Binder design against a Parcubacteria cupin domain

The target is the Cupin 2 conserved barrel domain-containing protein from the Parcubacteria group.

Target sequence: MTQYGVVVDGEVMDNGEQRFRLMLNGNGYVWTQPSADQPPAWQNAHLHKGVLETYIVQTGKIAVASLYEGERMVKIYHAGDVVTTELNVPHNVYLFAGAGIHTVKHGTPIGNPEKSGADWYPADPDFDVWSKSLNEATINELAS

Starting minibinder: SEEEFLLKFLKNAIKAIKKLLELIEKLREEGDEEGAEEVMDAVEVILKLAEKALEKFKKKKKKKKKN

Here is the predicted structure of the unmutated complex.
Amino acid sequence: MTQYGVVVDGEVMDNGEQRFRLMLNGNGYVWTQPSADQPPAWQNAHLHKGVLETYIVQTGKIAVASLYEGERMVKIYHAGDVVTTELNVPHNVYLFAGAGIHTVKHGTPIGNPEKSGADWYPADPDFDVWSKSLNEATINELAS
Amino acid sequence: SEEEFLLKFLKNAIKAIKKLLELIEKLREEGDEEGAEEVMDAVEVILKLAEKALEKFKKKKKKKKKN
């Protein structure tokens, strides 16, 4: 099986998040929980050119920061909420303690050669730095 | 084990599909057929992954089967 068709029995990301993923031709399924041993932290800001990501919040809550039509926005989603990203819209995700989400990658991936062909493109560094500067108090204030 | 991993995935997939189907029903009731179709594409990806995971498991059980 290729890397994208191989079932991965969990991995720990740079921000401490625990993930379990199944990938197929750039689409796939990811289960994500925050670190067991570290405070929650933002992922890395990015956009997709052809893949849609549908987040399904199973437990707890998450924050999604986005740069929508030039405006920096933050929204909080709770258990039971379902949200799908928009193509070419930079976003970042923060899982609060106790969160668990399903992420479904669907659509027509446009692979990035610099990311091993994944439909994943870094967002502008200013947006990435801004999103990562937000603590939980600021997230809650901005999402209100 | 691979069996435990497969069961974990299938359990999660069922939970995800259940929520997605509820959303599809809501979107269709609201007349948003385009939105419902988009969410159905997500369901189809999960189902395809489940099919592939079961196929991989079936092949490995066949290889482990001896005398």

All structures and binding effects here are computed, not measured.

1. If F5T and K15Y enter the binder's first helix, does predicted binding go down? Yes, it drops sharply, and the starting design remains the incumbent. Phe5 lies against the target's Val7, Val8, Asp9 and Phe20, whereas the small, polar threonine reaches only Val8 and Phe20. Tyr15 keeps the lysine's contact with target Gln58 and adds Ile56 and His102. Poorer coverage of the patch around Phe20 is a plausible cause, though the mutations are not separated.

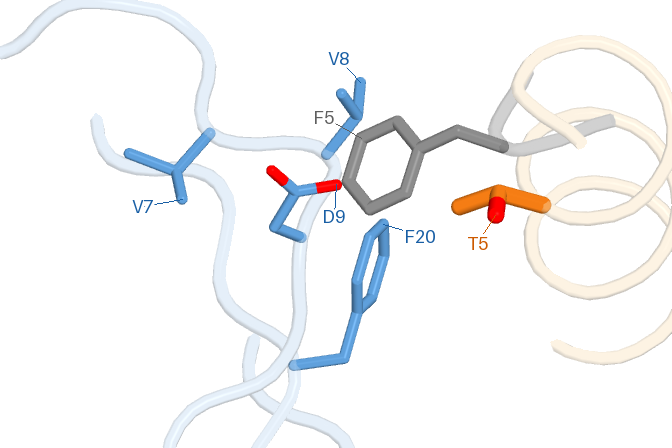
F5T beside target Val7, Val8, Asp9 and Phe20, with the old side chain gray, the new one orange and target residues blue. The close-ups each come from a single predicted structure, whose polar contacts are dashed; the discussion ignores those that don't recur across predictions.

2. How does predicted binding shift, if at all, with A16F and K56I? It shifts far downward, and the variant has no reliable placement on the target. In the incumbent, Ala16 sits against target His102, while Lys56, on the second helix, only grazes target Val6. A phenyl ring may be too bulky for the alanine's space.

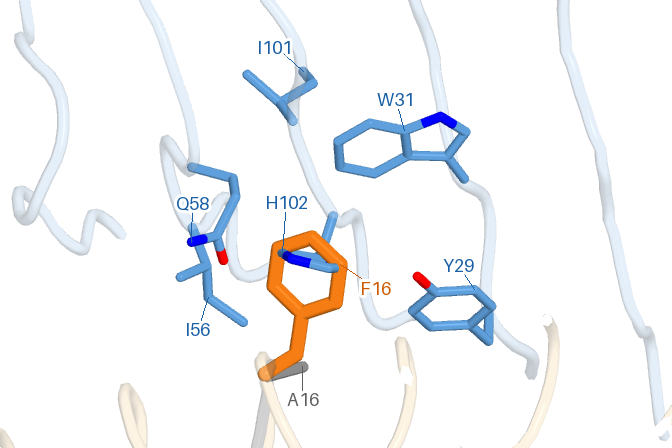
A16F laid onto the earlier design's pose, near target Tyr29, Trp31, Ile56 and His102.

3. How is modelled binding affected by F5Q with A42G? Very negatively, again without a dependable bound structure. Glutamine puts a polar amide where Phe5 covers a largely nonpolar patch. Glycine removes the methyl group that Ala42 rests on target Val104 and His106, and tends to loosen helices. Either could be responsible.

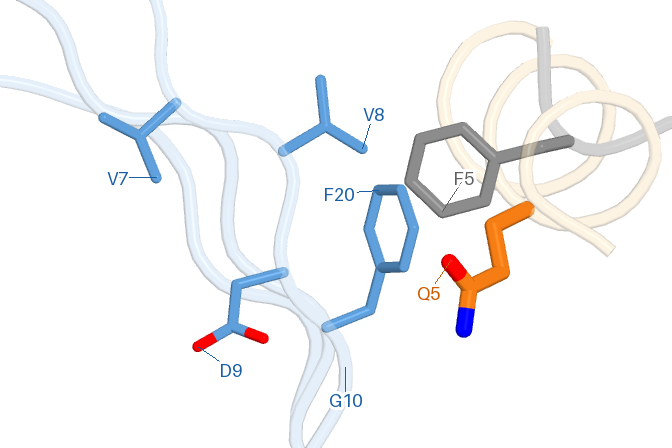
F5Q with target Val7, Val8, Asp9, Gly10 and Phe20.

4. Is the N12E and V45L pair predicted to be harmful or helpful? Very harmful, apparently. Glu12 retains the asparagine's contact with target His102 and adds Trp31, but brings a charge beside those rings. Leu45 gives up the valine's contacts with target Gly28, Val104 and His106 and meets Asn27 instead, suggesting that the longer side chain fits this spot poorly.

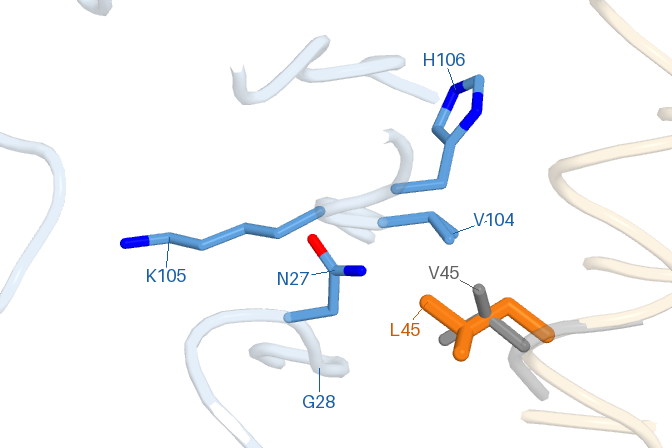
V45L with target Asn27, Gly28, Val104 and His106.

5. What is the computed consequence of F9M with L20W? Greatly reduced binding, with no trustworthy docked arrangement. The incumbent's Phe9 nestles against target Phe20, Leu22 and Tyr29, and its Leu20 against target Ile56. Flexible methionine may fill the first site less firmly, or tryptophan may overcrowd the second.

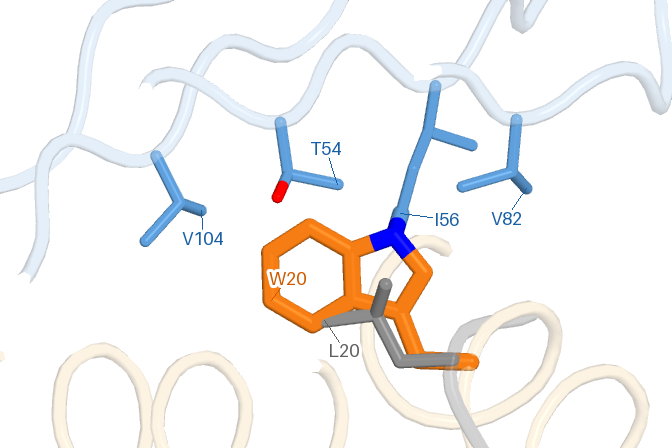
L20W with target Thr54, Ile56, Val82 and Val104.

6. Is the F5S and K8S variant predicted to strengthen or weaken binding? It is predicted to weaken it greatly. Both original side chains lean on target Phe20. Ser5 hardly reaches that ring, Ser8 has no lasting contact, and the binder shifts position. Every variant so far with a polar residue at 5 fares badly, which points to a need for hydrophobic surface there.

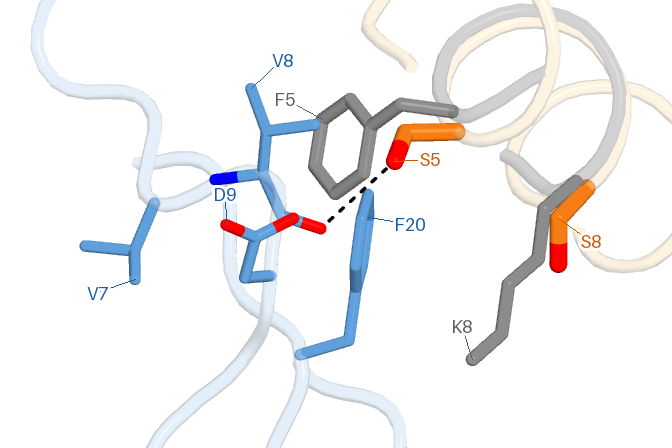
F5S and K8S with target Val7, Val8, Asp9 and Phe20.

7. If F9I and K52L are introduced, does predicted binding go down? No, it goes up, and this variant becomes the incumbent. Ile9 meets the same target residues as the phenylalanine, Phe20, Leu22 and Tyr29, so an aromatic ring seems unnecessary. Leu52, on the second helix, reaches target Val6, where lysine had no stable partner. Binder Asn12 also trades its packing against target His102 for Trp31 and gains a backbone hydrogen bond to Tyr29. Closer seating at 9, the new hydrophobic contact at 52, or both may explain the gain.

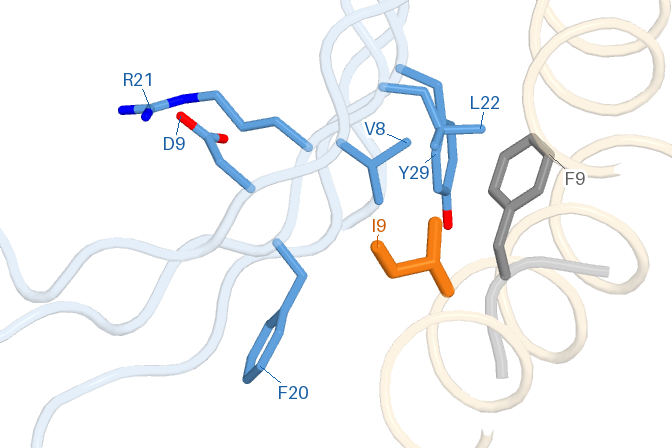
F9I with target Phe20, Arg21, Leu22 and Tyr29.

8. How does predicted binding shift with L23F and L49F? It shifts steeply downward. Phe23 touches target Val82 just as leucine does. Phe49 keeps target Leu22, Leu24 and Gly28 and adds Met23 and Asn27, but leaves Tyr29, and binder Ala13 loses its backbone hydrogen bond to that same tyrosine. The ring at 49 may be disturbing the fit around Tyr29.

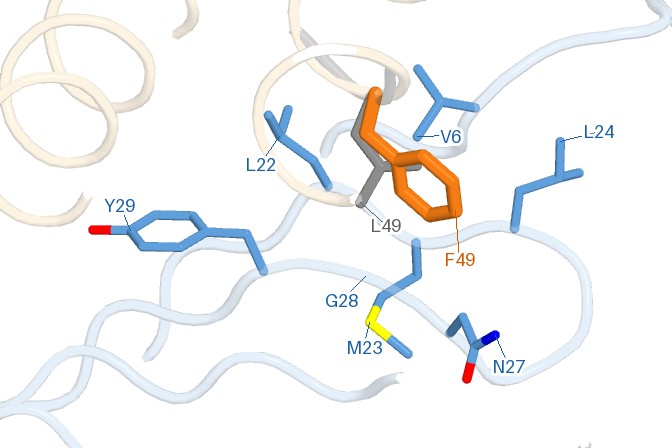
L49F with target Leu22, Met23, Leu24, Asn27, Gly28 and Tyr29.

9. How do A13Y and K19Y affect modelled binding? Very negatively. Tyr13 still touches target Tyr29 but lacks the alanine's backbone hydrogen bond to it, and binder Ile9 loses Tyr29 as well. Tyr19 keeps the lysine's contact with target Ile56 and extends to Gly80. The losses suggest that a large residue at 13 props the first helix away from the target, though Tyr19 may contribute.

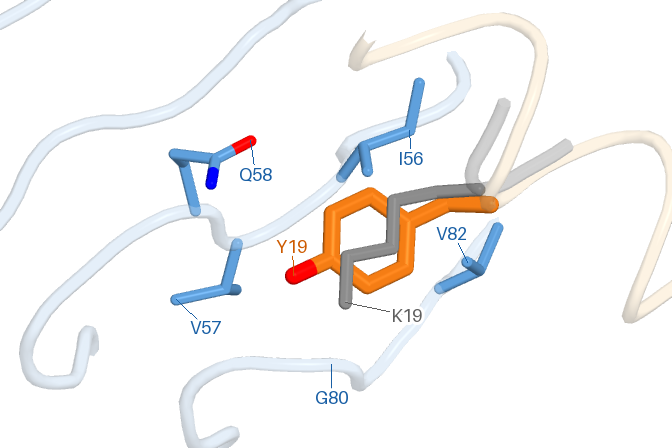
K19Y with target Ile56, Gln58, Gly80 and Val82.

10. Are F5L and K56Q predicted to be harmful or helpful? Helpful, apparently, so both join Ile9 and Leu52 in a new incumbent. Leu5 keeps target Val8, Asp9 and Phe20, giving up only Gly10, and Gln56 preserves the lysine's hydrogen bond to the backbone of target Val6. Binder Ile9 now also reaches target Arg21, and binder Leu49 reaches Val6. Leucine stays hydrophobic while shedding bulk, which may let its neighbours settle closer, but the credit belongs to the pair.

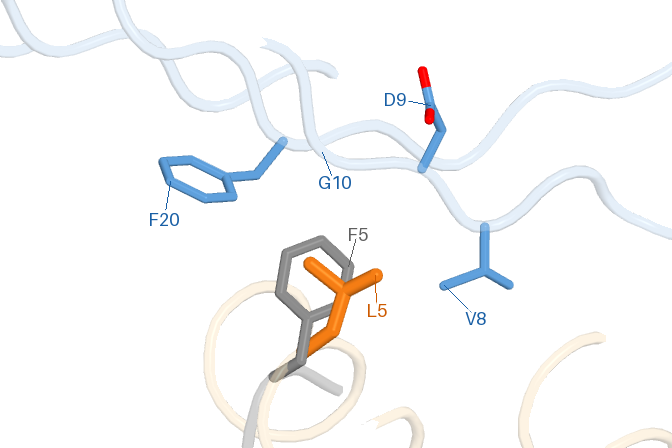
F5L with target Val8, Asp9, Gly10 and Phe20.

11. What is the computed consequence of N12H with I46T? Essentially unaltered binding, so neither is kept. His12 retains the backbone hydrogen bonds to target Tyr29 and His102 and adds a hydrogen bond to Trp31, which asparagine merely rests against. Thr46 keeps target Tyr29 but loses the isoleucine's contact with Val104. The effects could each be small or could cancel.

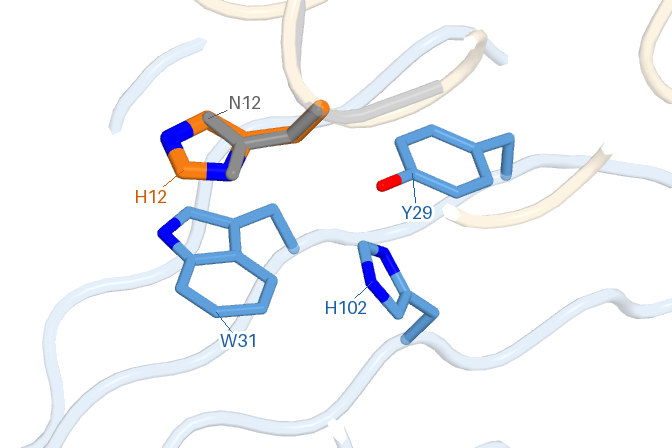
N12H with target Tyr29, Trp31 and His102.

12. Are E38I and K63R predicted to strengthen or weaken binding? Neither; predicted binding stays about the same. Glu38, on the second helix, lies against target Leu52, while isoleucine only brushes Leu52, Thr84 and His106, probably too lightly to benefit from being hydrophobic. Position 63 makes no sustained target contact as lysine or arginine.

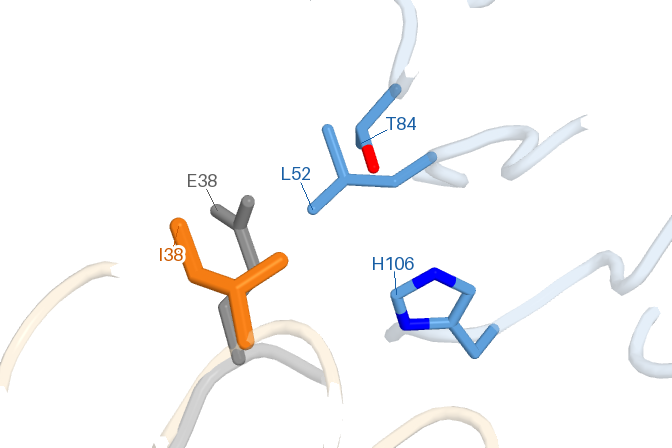
E38I with target Leu52, Thr84 and His106.

13. If N12H is introduced with K19M, does predicted binding go down? No, it holds roughly steady. His12 again forms its extra hydrogen bond to target Trp31. Met19 touches target Ile56, as lysine does, and adds Gly80. Both side chains offer a long nonpolar stretch, so the charge at 19 appears dispensable.

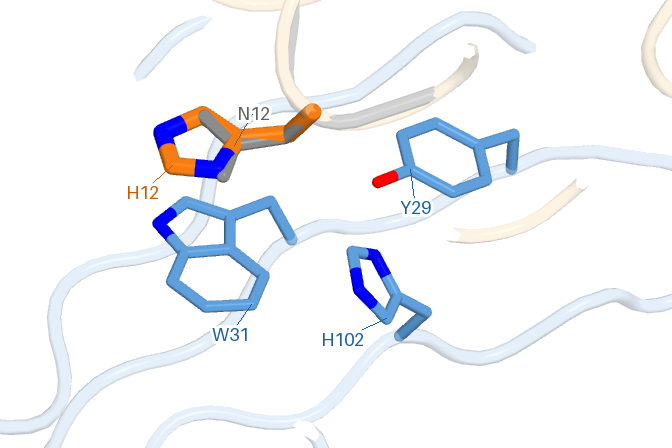
N12H, from the variant carrying K19M, with target Tyr29, Trp31 and His102.

14. How does predicted binding shift, if at all, with K8E and E38I? It hardly shifts. Glu8 loses the lysine's contact with target Phe20, and Ile38 again skims target Leu52, Thr84 and His106. Since E38I also appears in the neutral variant 12, Lys8 looks expendable. That strengthens the suspicion that Ser5 causes the loss in variant 6.

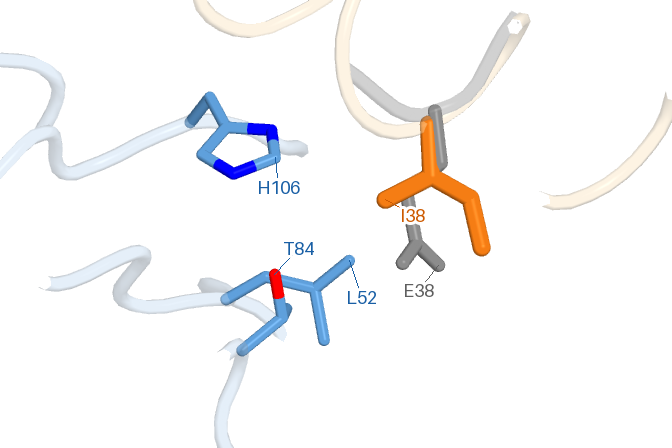
E38I, from the variant carrying K8E, with target Leu52, Thr84 and His106.

15. How is modelled binding affected by N12H with L23K? It isn't, really. His12 repeats its bond to target Trp31, and Lys23 takes over the leucine's contact with target Val82, presumably through its hydrocarbon stem. Tolerating a charge suggests a partly exposed position, and makes L49F the likelier source of the drop in variant 8.

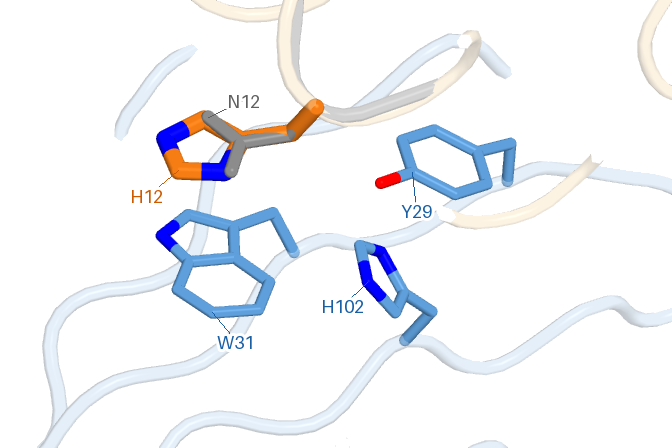
N12H, from the variant carrying L23K, with target Tyr29, Trp31 and His102.

16. Is N12H with E55L predicted to be harmful or helpful? Neither, apparently. Leu55, on the second helix, reaches target Tyr4, where glutamate has no regular partner, and His12 bonds to target Trp31 as before. The contacts do not explain why these additions bring no gain.

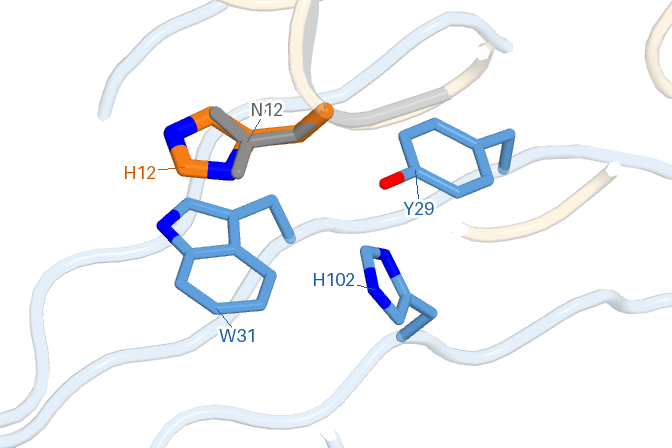
N12H, from the variant carrying E55L, with target Tyr29, Trp31 and His102.

17. What is the computed consequence of K19M with K62R? Practically unaltered binding. Met19 once more adds target Gly80 to the lysine's contact with Ile56, and neither residue at 62 engages the target consistently. With its partner mutation outside the interface, this is the clearest sign that methionine and lysine serve about equally at 19.

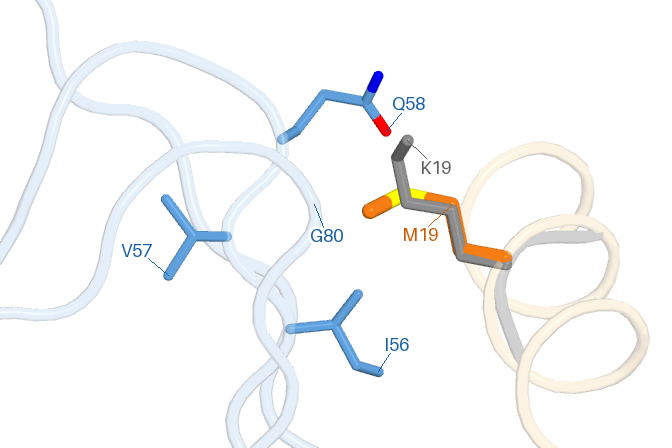
K19M with target Ile56, Val57, Gln58 and Gly80.

18. Is the A16F and E38S variant predicted to strengthen or weaken binding? It is predicted to weaken it greatly. Phe16 spreads beyond the alanine's partner, target His102, to Tyr29, Ile56 and Val104. However, binder Ala13 loses its backbone hydrogen bond to target Tyr29, and binder Lys15 leaves target Gln58. Ser38 drops the glutamate's contact with target Leu52. Both variants containing A16F fall heavily, so the ring probably acts as a wedge despite its added contacts.

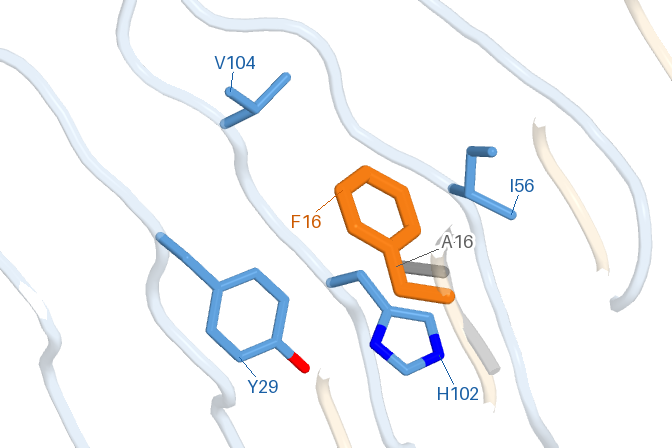
A16F with target Tyr29, Ile56, His102 and Val104.

19. If N12S and E38L are introduced, does predicted binding go down? No, it holds about steady, and the incumbent stays. Ser12 keeps the backbone hydrogen bonds to target Tyr29 and His102, still touches Trp31, and adds another bond to Tyr29. Leu38 exchanges target Leu52 for Thr84 and His106, while binder Leu49 loses target Val6. Asparagine, histidine and serine may be interchangeable at 12 because all preserve those backbone bonds.

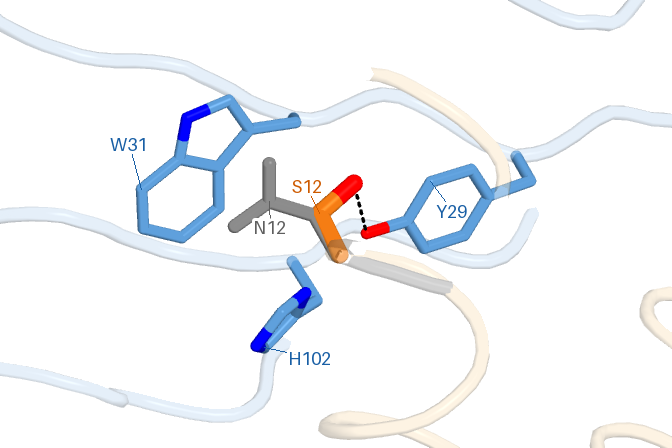
N12S with target Tyr29, Trp31 and His102.

The best design overall is variant 10, carrying F5L, F9I, K52L and K56Q. It is predicted to bind far better than the starting design, with a confidently modelled interface.

Final sequence: SEEELLLKILKNAIKAIKKLLELIEKLREEGDEEGAEEVMDAVEVILKLAELALEQFKKKKKKKKKN

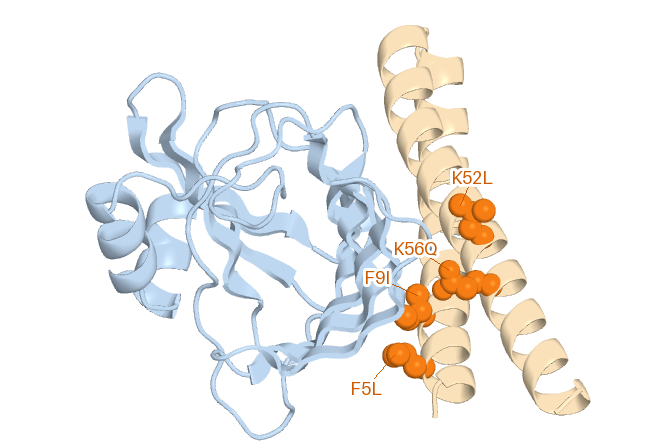
The final complex, with the target pale blue, the binder pale orange and side chains that differ from the start as orange spheres.

For this target, the predictions favor medium-sized aliphatic side chains on its hydrophobic strands. Binder Leu5 and Ile9 cover the patch formed by target Val8, Phe20, Leu22 and Tyr29. Binder Leu49 and Leu52 meet target Val6, whose backbone hydrogen-bonds to binder Gln56. Binder Leu20 covers target Ile56, and Ala42 and Val45 fit against target Val104 and His106.

Near target Tyr29 and His102, the predictions favor alanine at binder positions 13 and 16 and an uncharged polar residue at 12, preserving the backbone hydrogen bonds from 12 and 13. Binder positions 8, 19, 23, 38, 46, 55, 62 and 63 each accept a substitution with little predicted effect.

The choices to avoid are polar residues at 5 and large aromatic rings at 13, 16, 20 and 49, with caution over glycine at 42 and leucine at 45. Because mutations come in pairs, these are inferences, best supported at 5 and 16. Across the variants, a close fit appears to matter more than extra contacts.